Client: The target is a BC1872 family protein from Paenibacillus: MTPEQLLALEPGRELNRLVALKVMGYEQSRFQVGYVRKGAYATYPKHYSSDISAAWEVVERFPIVNLSRIEIFEGNYHHAVEIYADSETNEPSMVEAHTAPEAICKAALLAVMDKEE

The starting nanobody, numbered sequentially along its chain, is: QVQLVESGGGLVQAGGSLRLSCAASESLSSINAIGWFRQAPGPEREFVATILFSSGLTYYRNSVKGRFTISRDNAKNTVYLQMNNMKPEDTAVYYCAAVVNSRYITKNSYDYWGQGTQVTVSS

Computed backbone of the complex, before any changes:
């Protein structure tokens, strides 16, 4: 998956699954489609890309996260999230999105993809 | 330095459609955002729509949401504003503007402006 393909994903099932697998330390379930597992428990991925409480768990996986919520015009906001993959990272992964959960999820996934390289 | 040239303005009847173009002198990859603004007699210049190039995100003034669509063609270094179901209150001079020097897009970040194109919607 390329960064461009990742950024094009809508908030929802696939984005949540990727976050669970790539960021939150879950594994793909071999027995239940759409489920992820950690140890003995299989579960449906949390709504990381739409629920701010779930997205905050993603934030907690990284040592440095910057989040800006900027009003462009009345009633119109953009959210910019920068995530540093670790304490030695000089260039953060940065994503803008309409909502904070989406921006957090995508920035986190970009951060772990850069580290794998 | 970015130069912007608007085209596609004109006279249209209420309910009609018009497509504005904003041609940039530079590659869109060197620009952070391009937006459309409009000015009618009396009121200040108002935001209409913008597109952020790093993310592809689009934003619209509430009164045009669902009727206007902003889009881009990177090969032509051009941004479009498709205006559908037009109303007399859409009558204005339309300007495109670019954000080049700021990574945060606010109403004050638009540094480069075109000369404007007149759009008139008759009843």

Consultant: All structures and outcomes here are computed, and none has been tested experimentally.

Client: In the binder, CDR2's Tyr59 rests against target Ile72, Tyr77, His78 and His98, while CDR3's Thr106 grazes Ile70. Is Y59M with T106D harmful or helpful?

Consultant: Helpful, the predictions suggest, so both carry forward. Met59 trades target His98 for Asn76, and Asp106 brushes Ile70, Glu71 and Ile72. Flexible methionine may fit better, but neither mutation is isolated.

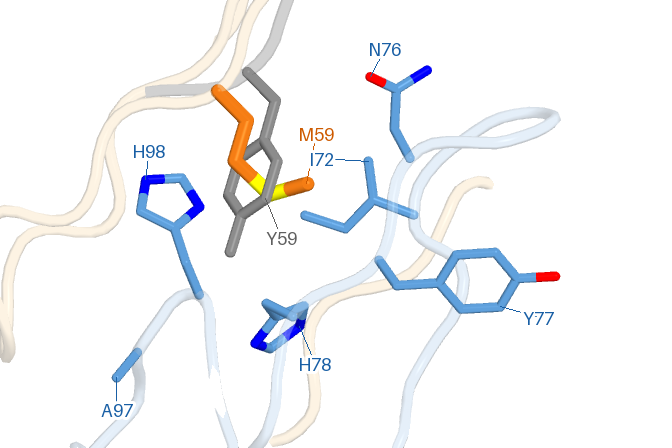
Y59M near target Ile72, Asn76, Tyr77 and His78, with the old side chain gray, the new orange and target residues blue. Each close-up shows one of several predicted models, with close polar atoms joined by dashes; the discussion ignores those that don't recur across predictions.

Client: Binder Leu52 touches target His78 and Glu96, Ser55 hydrogen-bonds to Glu96, Tyr104 meets Ile70, Ala80 and Glu82, and Tyr110 touches Phe73. How do L52Y, S55A, Y104L and Y110S together affect recognition?

Consultant: Predicted recognition suffers badly, and no reliable pose emerges. Removing two aromatic rings and their hydroxyls, plus serine's, may cost too much packing and hydrogen bonding.

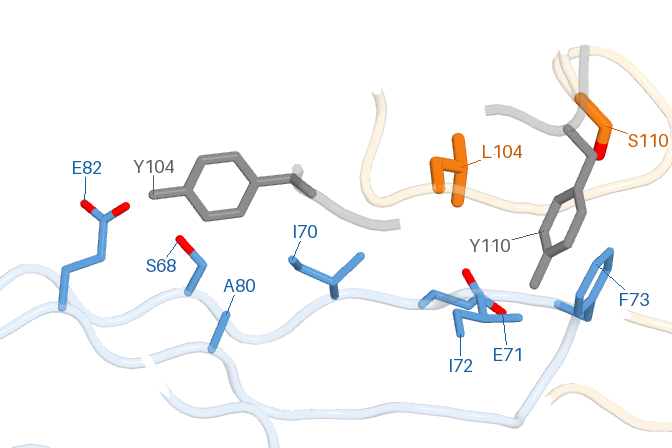
Y104L and Y110S overlaid on the earlier pose, near target Ile70, Phe73 and Glu82.

Client: In CDR3, Ile105 and Lys107 make backbone hydrogen bonds to target His78 and Ile72 respectively, and Lys107 also touches Phe73. Does combining L52I, I105L, K107Y and Y110R outperform the best design so far?

Consultant: No, it is predicted to underperform greatly, with its placement uncertain. Changing two neighbours of target Phe73 might contribute.

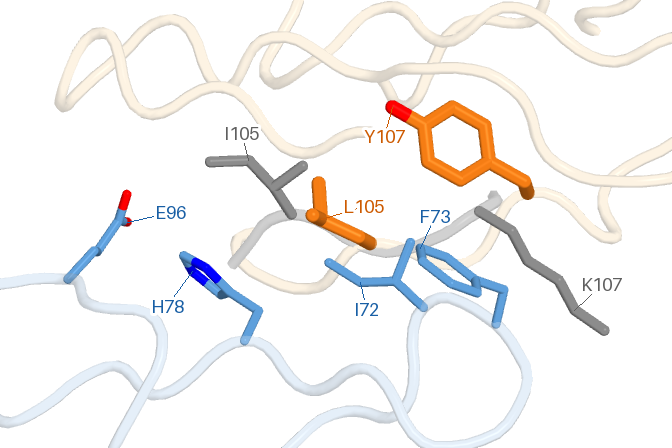
K107Y and I105L near target Ile72, Phe73 and His78.

Client: Which direction does binding move with I105F alone, at the residue whose backbone bonds to target His78?

Consultant: Downward, in the prediction. Phe105 keeps that bond and adds packing against target Ile72 and His78, but binder Leu57 loses His78 and Glu96, and Met59 loses Asn76. The ring probably nudges CDR2 away.

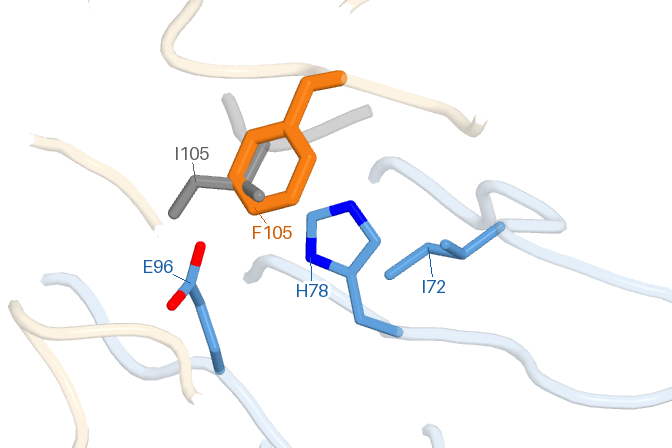
I105F near target Ile72, His78 and Glu96.

Client: Comment on whether L52R, I105F, D106S and K107V together favour binding. They alter contacts with target His78, Glu96 and the stretch from Ile70 to Phe73.

Consultant: They strongly disfavour predicted binding, leaving no dependable pose. I105F was already costly, and arginine may be hard to accommodate at position 52.

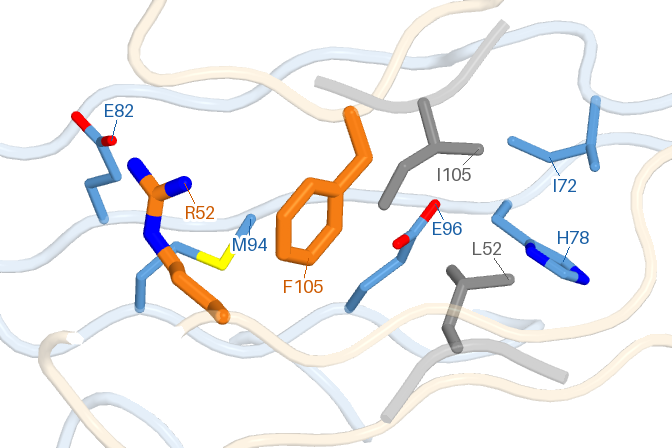
I105F and L52R near target Ile72, His78 and Glu96.

Client: Binder Tyr110 leans on target Phe73. Does Y110W make a better or worse binder?

Consultant: A much worse one, as modelled, without a trustworthy pose. Tryptophan is still aromatic, so its greater bulk or missing hydroxyl may be responsible.

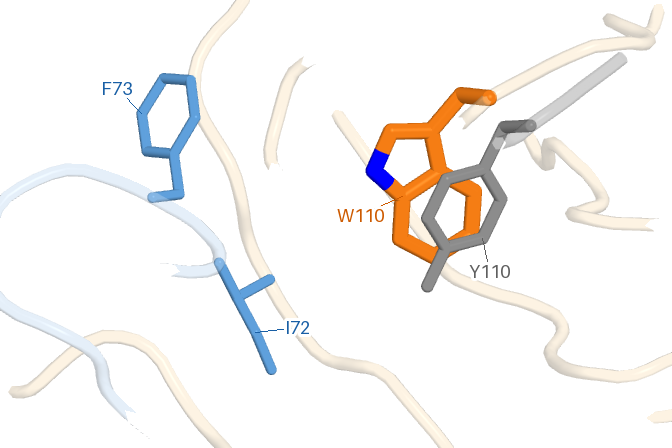
Y110W near target Ile72 and Phe73.

Client: CDR2's Leu57 lies across target His78, Glu96, Ala97 and His98. Is L57A harmful or helpful?

Consultant: Very harmful, by prediction, and the pose becomes uncertain. Alanine is probably too short to cover that patch.

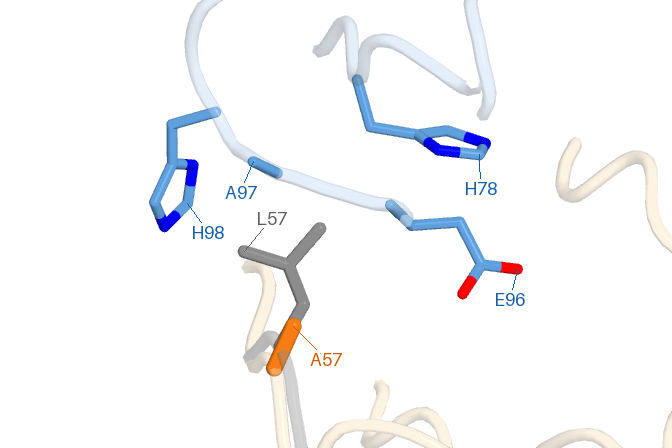
L57A overlaid on the earlier pose, near target His78, Glu96, Ala97 and His98.

Client: Binder Lys107 pairs its backbone with target Ile72 and touches Phe73. What does K107P do to recognition?

Consultant: Modelled recognition suffers, and no convincing pose appears. Proline lacks an amide hydrogen and restricts the backbone, which could disrupt that pairing.

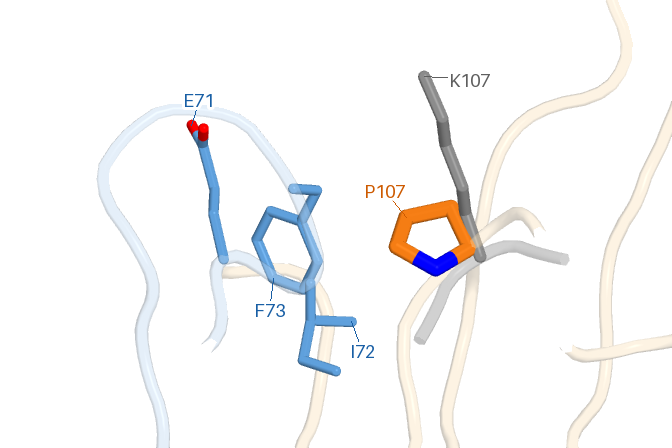
K107P near target Glu71, Ile72 and Phe73.

Client: Binder Ser55 touches and hydrogen-bonds to target Glu96. Does S55H outperform the best design so far?

Consultant: No, it is expected to underperform. His55 contacts target Leu7 instead, apparently giving up a useful bond that small serine can make.

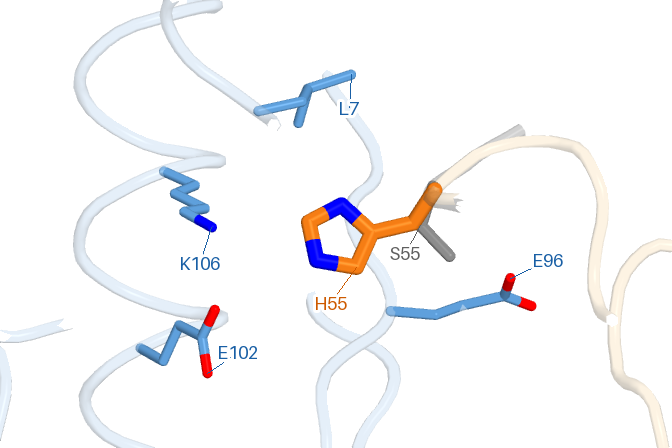
S55H near target Leu7 and Glu96.

Client: Binder Met59 sits against target Ile72, Asn76, Tyr77 and His78. Which way does binding move with M59H?

Consultant: Upward, as computed, and this becomes the best design so far. His59 keeps those neighbours and hydrogen-bonds to target His78, which methionine did not. That seems to outweigh binder Leu52 losing Glu96 and Tyr104 losing its bond to Glu82.

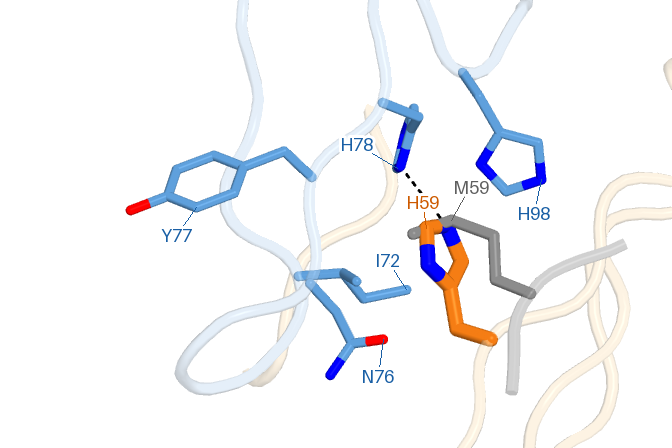
M59H near target Ile72, Asn76, Tyr77 and His78.

Client: Binder Leu52 now touches only target His78. Does L52F favour or disfavour binding?

Consultant: It strongly disfavours predicted binding. Phe52 gains target Ile72, but binder His59 loses Asn76 and Tyr77, and Tyr104 loses a contact with Met94. In this setting, the ring may crowd His59.

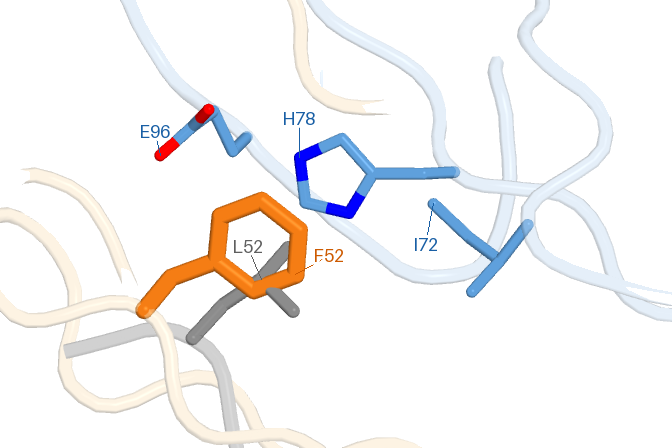
L52F near target Ile72, His78 and Glu96.

Client: CDR3's Arg103 forms a salt bridge with target Glu82. Could you assess whether R103S gives a better or worse binder?

Consultant: A far worse binder, computationally. Ser103 makes no lasting contact, binder His59 loses target Tyr77 and its His78 bond, and Tyr104 loses Ser68. The salt bridge probably steadies the wider interface.

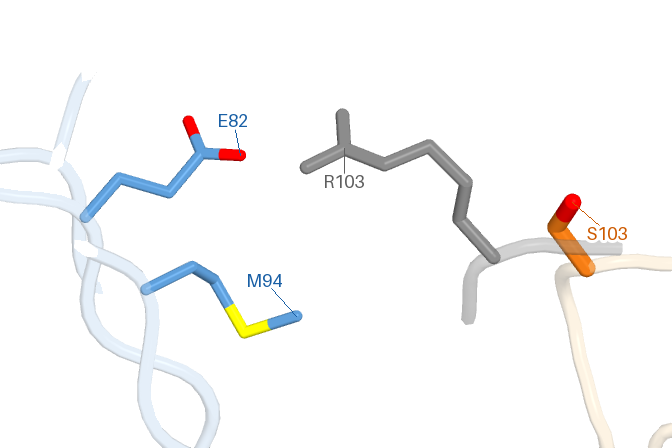
R103S near target Glu82 and Met94.

Client: Binder Phe53 has no steady contact, Ser54 hydrogen-bonds to target Glu96, Arg103 pairs with Glu82, and Asp106 skims Ile70 through Ile72. Are F53L, S54R, R103S and D106S together harmful or helpful?

Consultant: Very harmful, the predictions indicate, with no settled pose. R103S alone could account for that, so we learn little about the others.

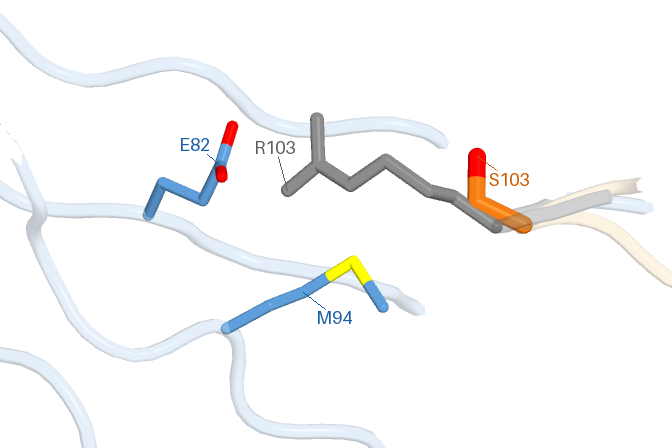
R103S overlaid on the earlier pose, near target Glu82 and Met94.

Client: CDR1's Asn32 has no steady contact, Leu52 touches target His78, Ser54 bonds to Glu96, and His59 bonds to His78. How do N32D, L52F, S54R and H59M together affect recognition?

Consultant: Predicted recognition improves, and all four carry forward. Arg54 forms a salt bridge with target Glu96 and lies against Met94. Phe52 touches Ile72, His78 and Glu96, and binder Tyr110 gains Ile72. Met59 keeps the packing without the hydrogen bond, while Asp32 makes no steady contact.

L52F and H59M each look unfavourable from earlier trials, so context seems to matter. Methionine may yield room to phenylalanine, or the salt bridge may compensate; no mutation can take sole credit.

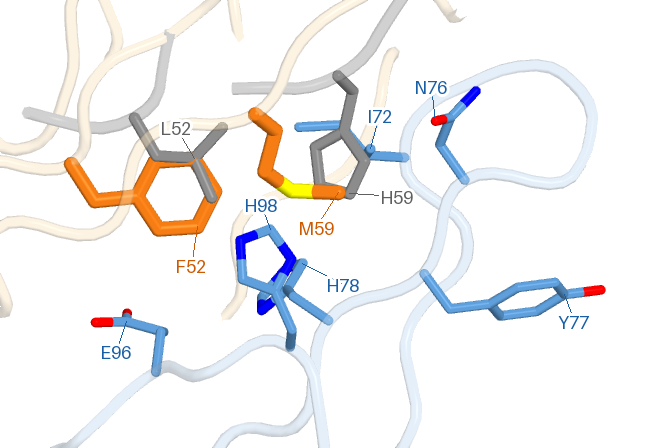
H59M and L52F near target Ile72, Asn76, Tyr77, His78 and Glu96.

Client: Binder Ser55 touches target Val95 and bonds to Glu96, while Tyr104 covers Ser68, Ile70 and Met94. Does S55E with Y104H outperform the best design so far?

Consultant: No, it underperforms in the prediction. Glu55 bonds to the backbone of target Glu96 but brings two negative charges together, and binder Arg54 loses its salt bridge. His104 touches Ile70 and Ala80 and bonds to Glu82, leaving Ser68 and Met94. Repulsion is plausible, though either mutation could contribute.

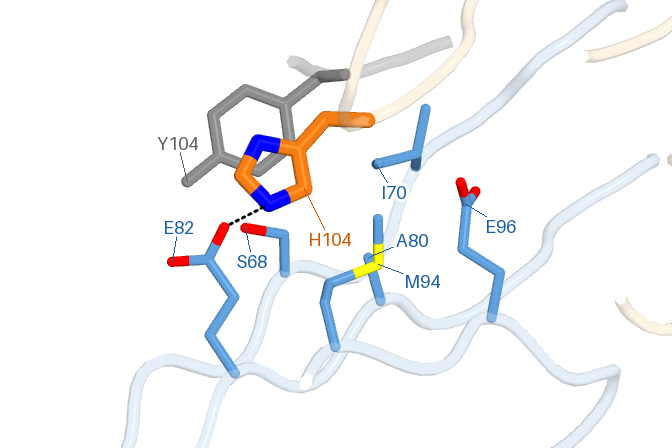
Y104H near target Ser68, Ile70, Ala80, Glu82 and Met94.

Client: Binder Arg103 pairs with target Glu82, and Asp106 lightly touches Ile70 through Ile72. Where does binding go with R103K and D106G?

Consultant: Sharply downward, as modelled, with no credible pose. Lysine keeps the charge but may lack arginine's reach and bonding geometry, or glycine may loosen the loop.

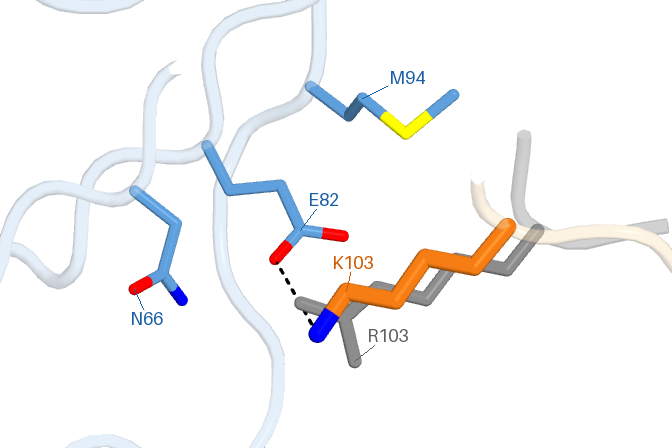
R103K near target Asn66, Glu82 and Met94.

Client: Binder Arg54 touches target Met94 and forms a salt bridge with Glu96. Does R54H favour or disfavour binding?

Consultant: It disfavours predicted binding. His54 still touches Met94 and bonds to its backbone, and binder Ser55 gains a bond to Glu96's backbone. However, the salt bridge disappears and Tyr104 loses Met94. Shorter, mostly neutral histidine seems a poorer partner for the acid.

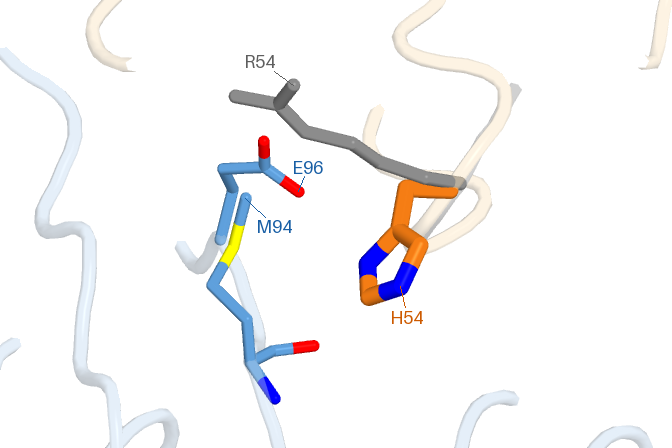
R54H near target Met94 and Glu96.

Client: Binder Ser55 and Leu57 both meet target Glu96, Arg103 pairs with Glu82, and Ile105 bonds to His78. Do S55G, L57A, R103S and I105T make a better or worse binder?

Consultant: A far worse one is predicted, and its position is unresolved. L57A and R103S were each very damaging alone, which probably suffices to explain it.

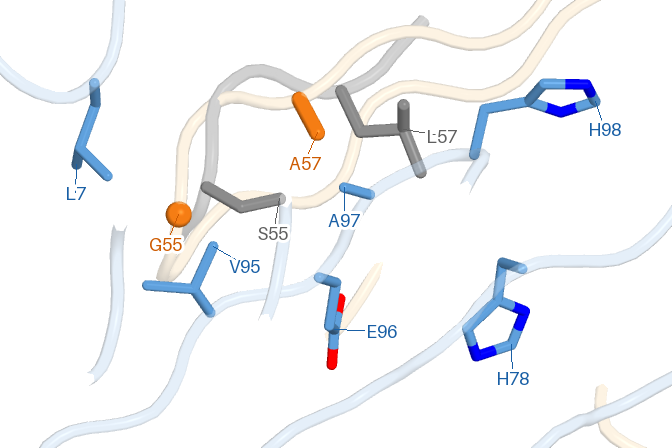
L57A and S55G overlaid on the earlier pose, near target His78, Val95, Glu96 and His98.

Client: Which design is best overall?

Consultant: The one carrying N32D, L52F, S54R, Y59M and T106D. It is predicted to be far better than the start, though its modelled interface is only moderately confident.

Its sequence is: QVQLVESGGGLVQAGGSLRLSCAASESLSSIDAIGWFRQAPGPEREFVATIFFRSGLTMYRNSVKGRFTISRDNAKNTVYLQMNNMKPEDTAVYYCAAVVNSRYIDKNSYDYWGQGTQVTVSS

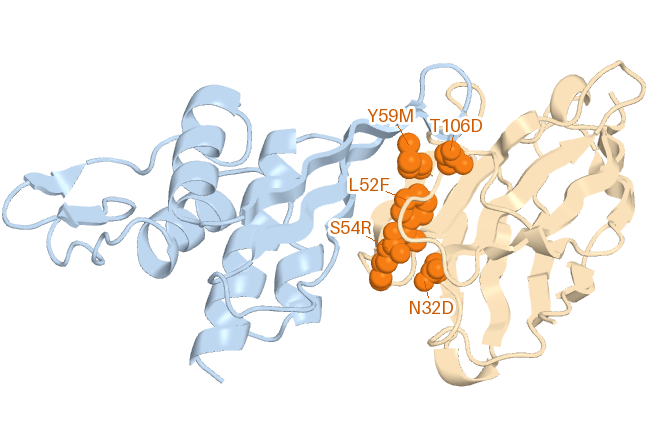
The final complex, with the target pale blue, the binder pale orange and side chains differing from the start as orange spheres.

Client: What does this target want from a binder?

Consultant: The predictions favour arginines at binder positions 103 and 54, facing target Glu82 and Glu96, and a small hydrogen-bonding serine at 55.

They also favour hydrophobic cover around target Ile72 and His78, from binder Leu57 and a compatible pair at 52 and 59. Leucine with histidine does well, as does phenylalanine with methionine alongside Arg54 and Asp32. Binder Phe37, Phe47, Lys107 and Tyr110 surround target Phe73, and Tyr104 covers Ser68, Ile70 and Met94. The backbones of binder Thr58, Ile105 and Lys107 bond to target His98, His78 and Ile72 respectively.

The predictions argue against shortening binder Leu57 or either arginine, enlarging Ser55, Ile105 or Tyr110, placing proline at 107, or combining Phe52 with His59. An acid beside target Glu96 also looks risky, and an added contact may not pay if it displaces its neighbours.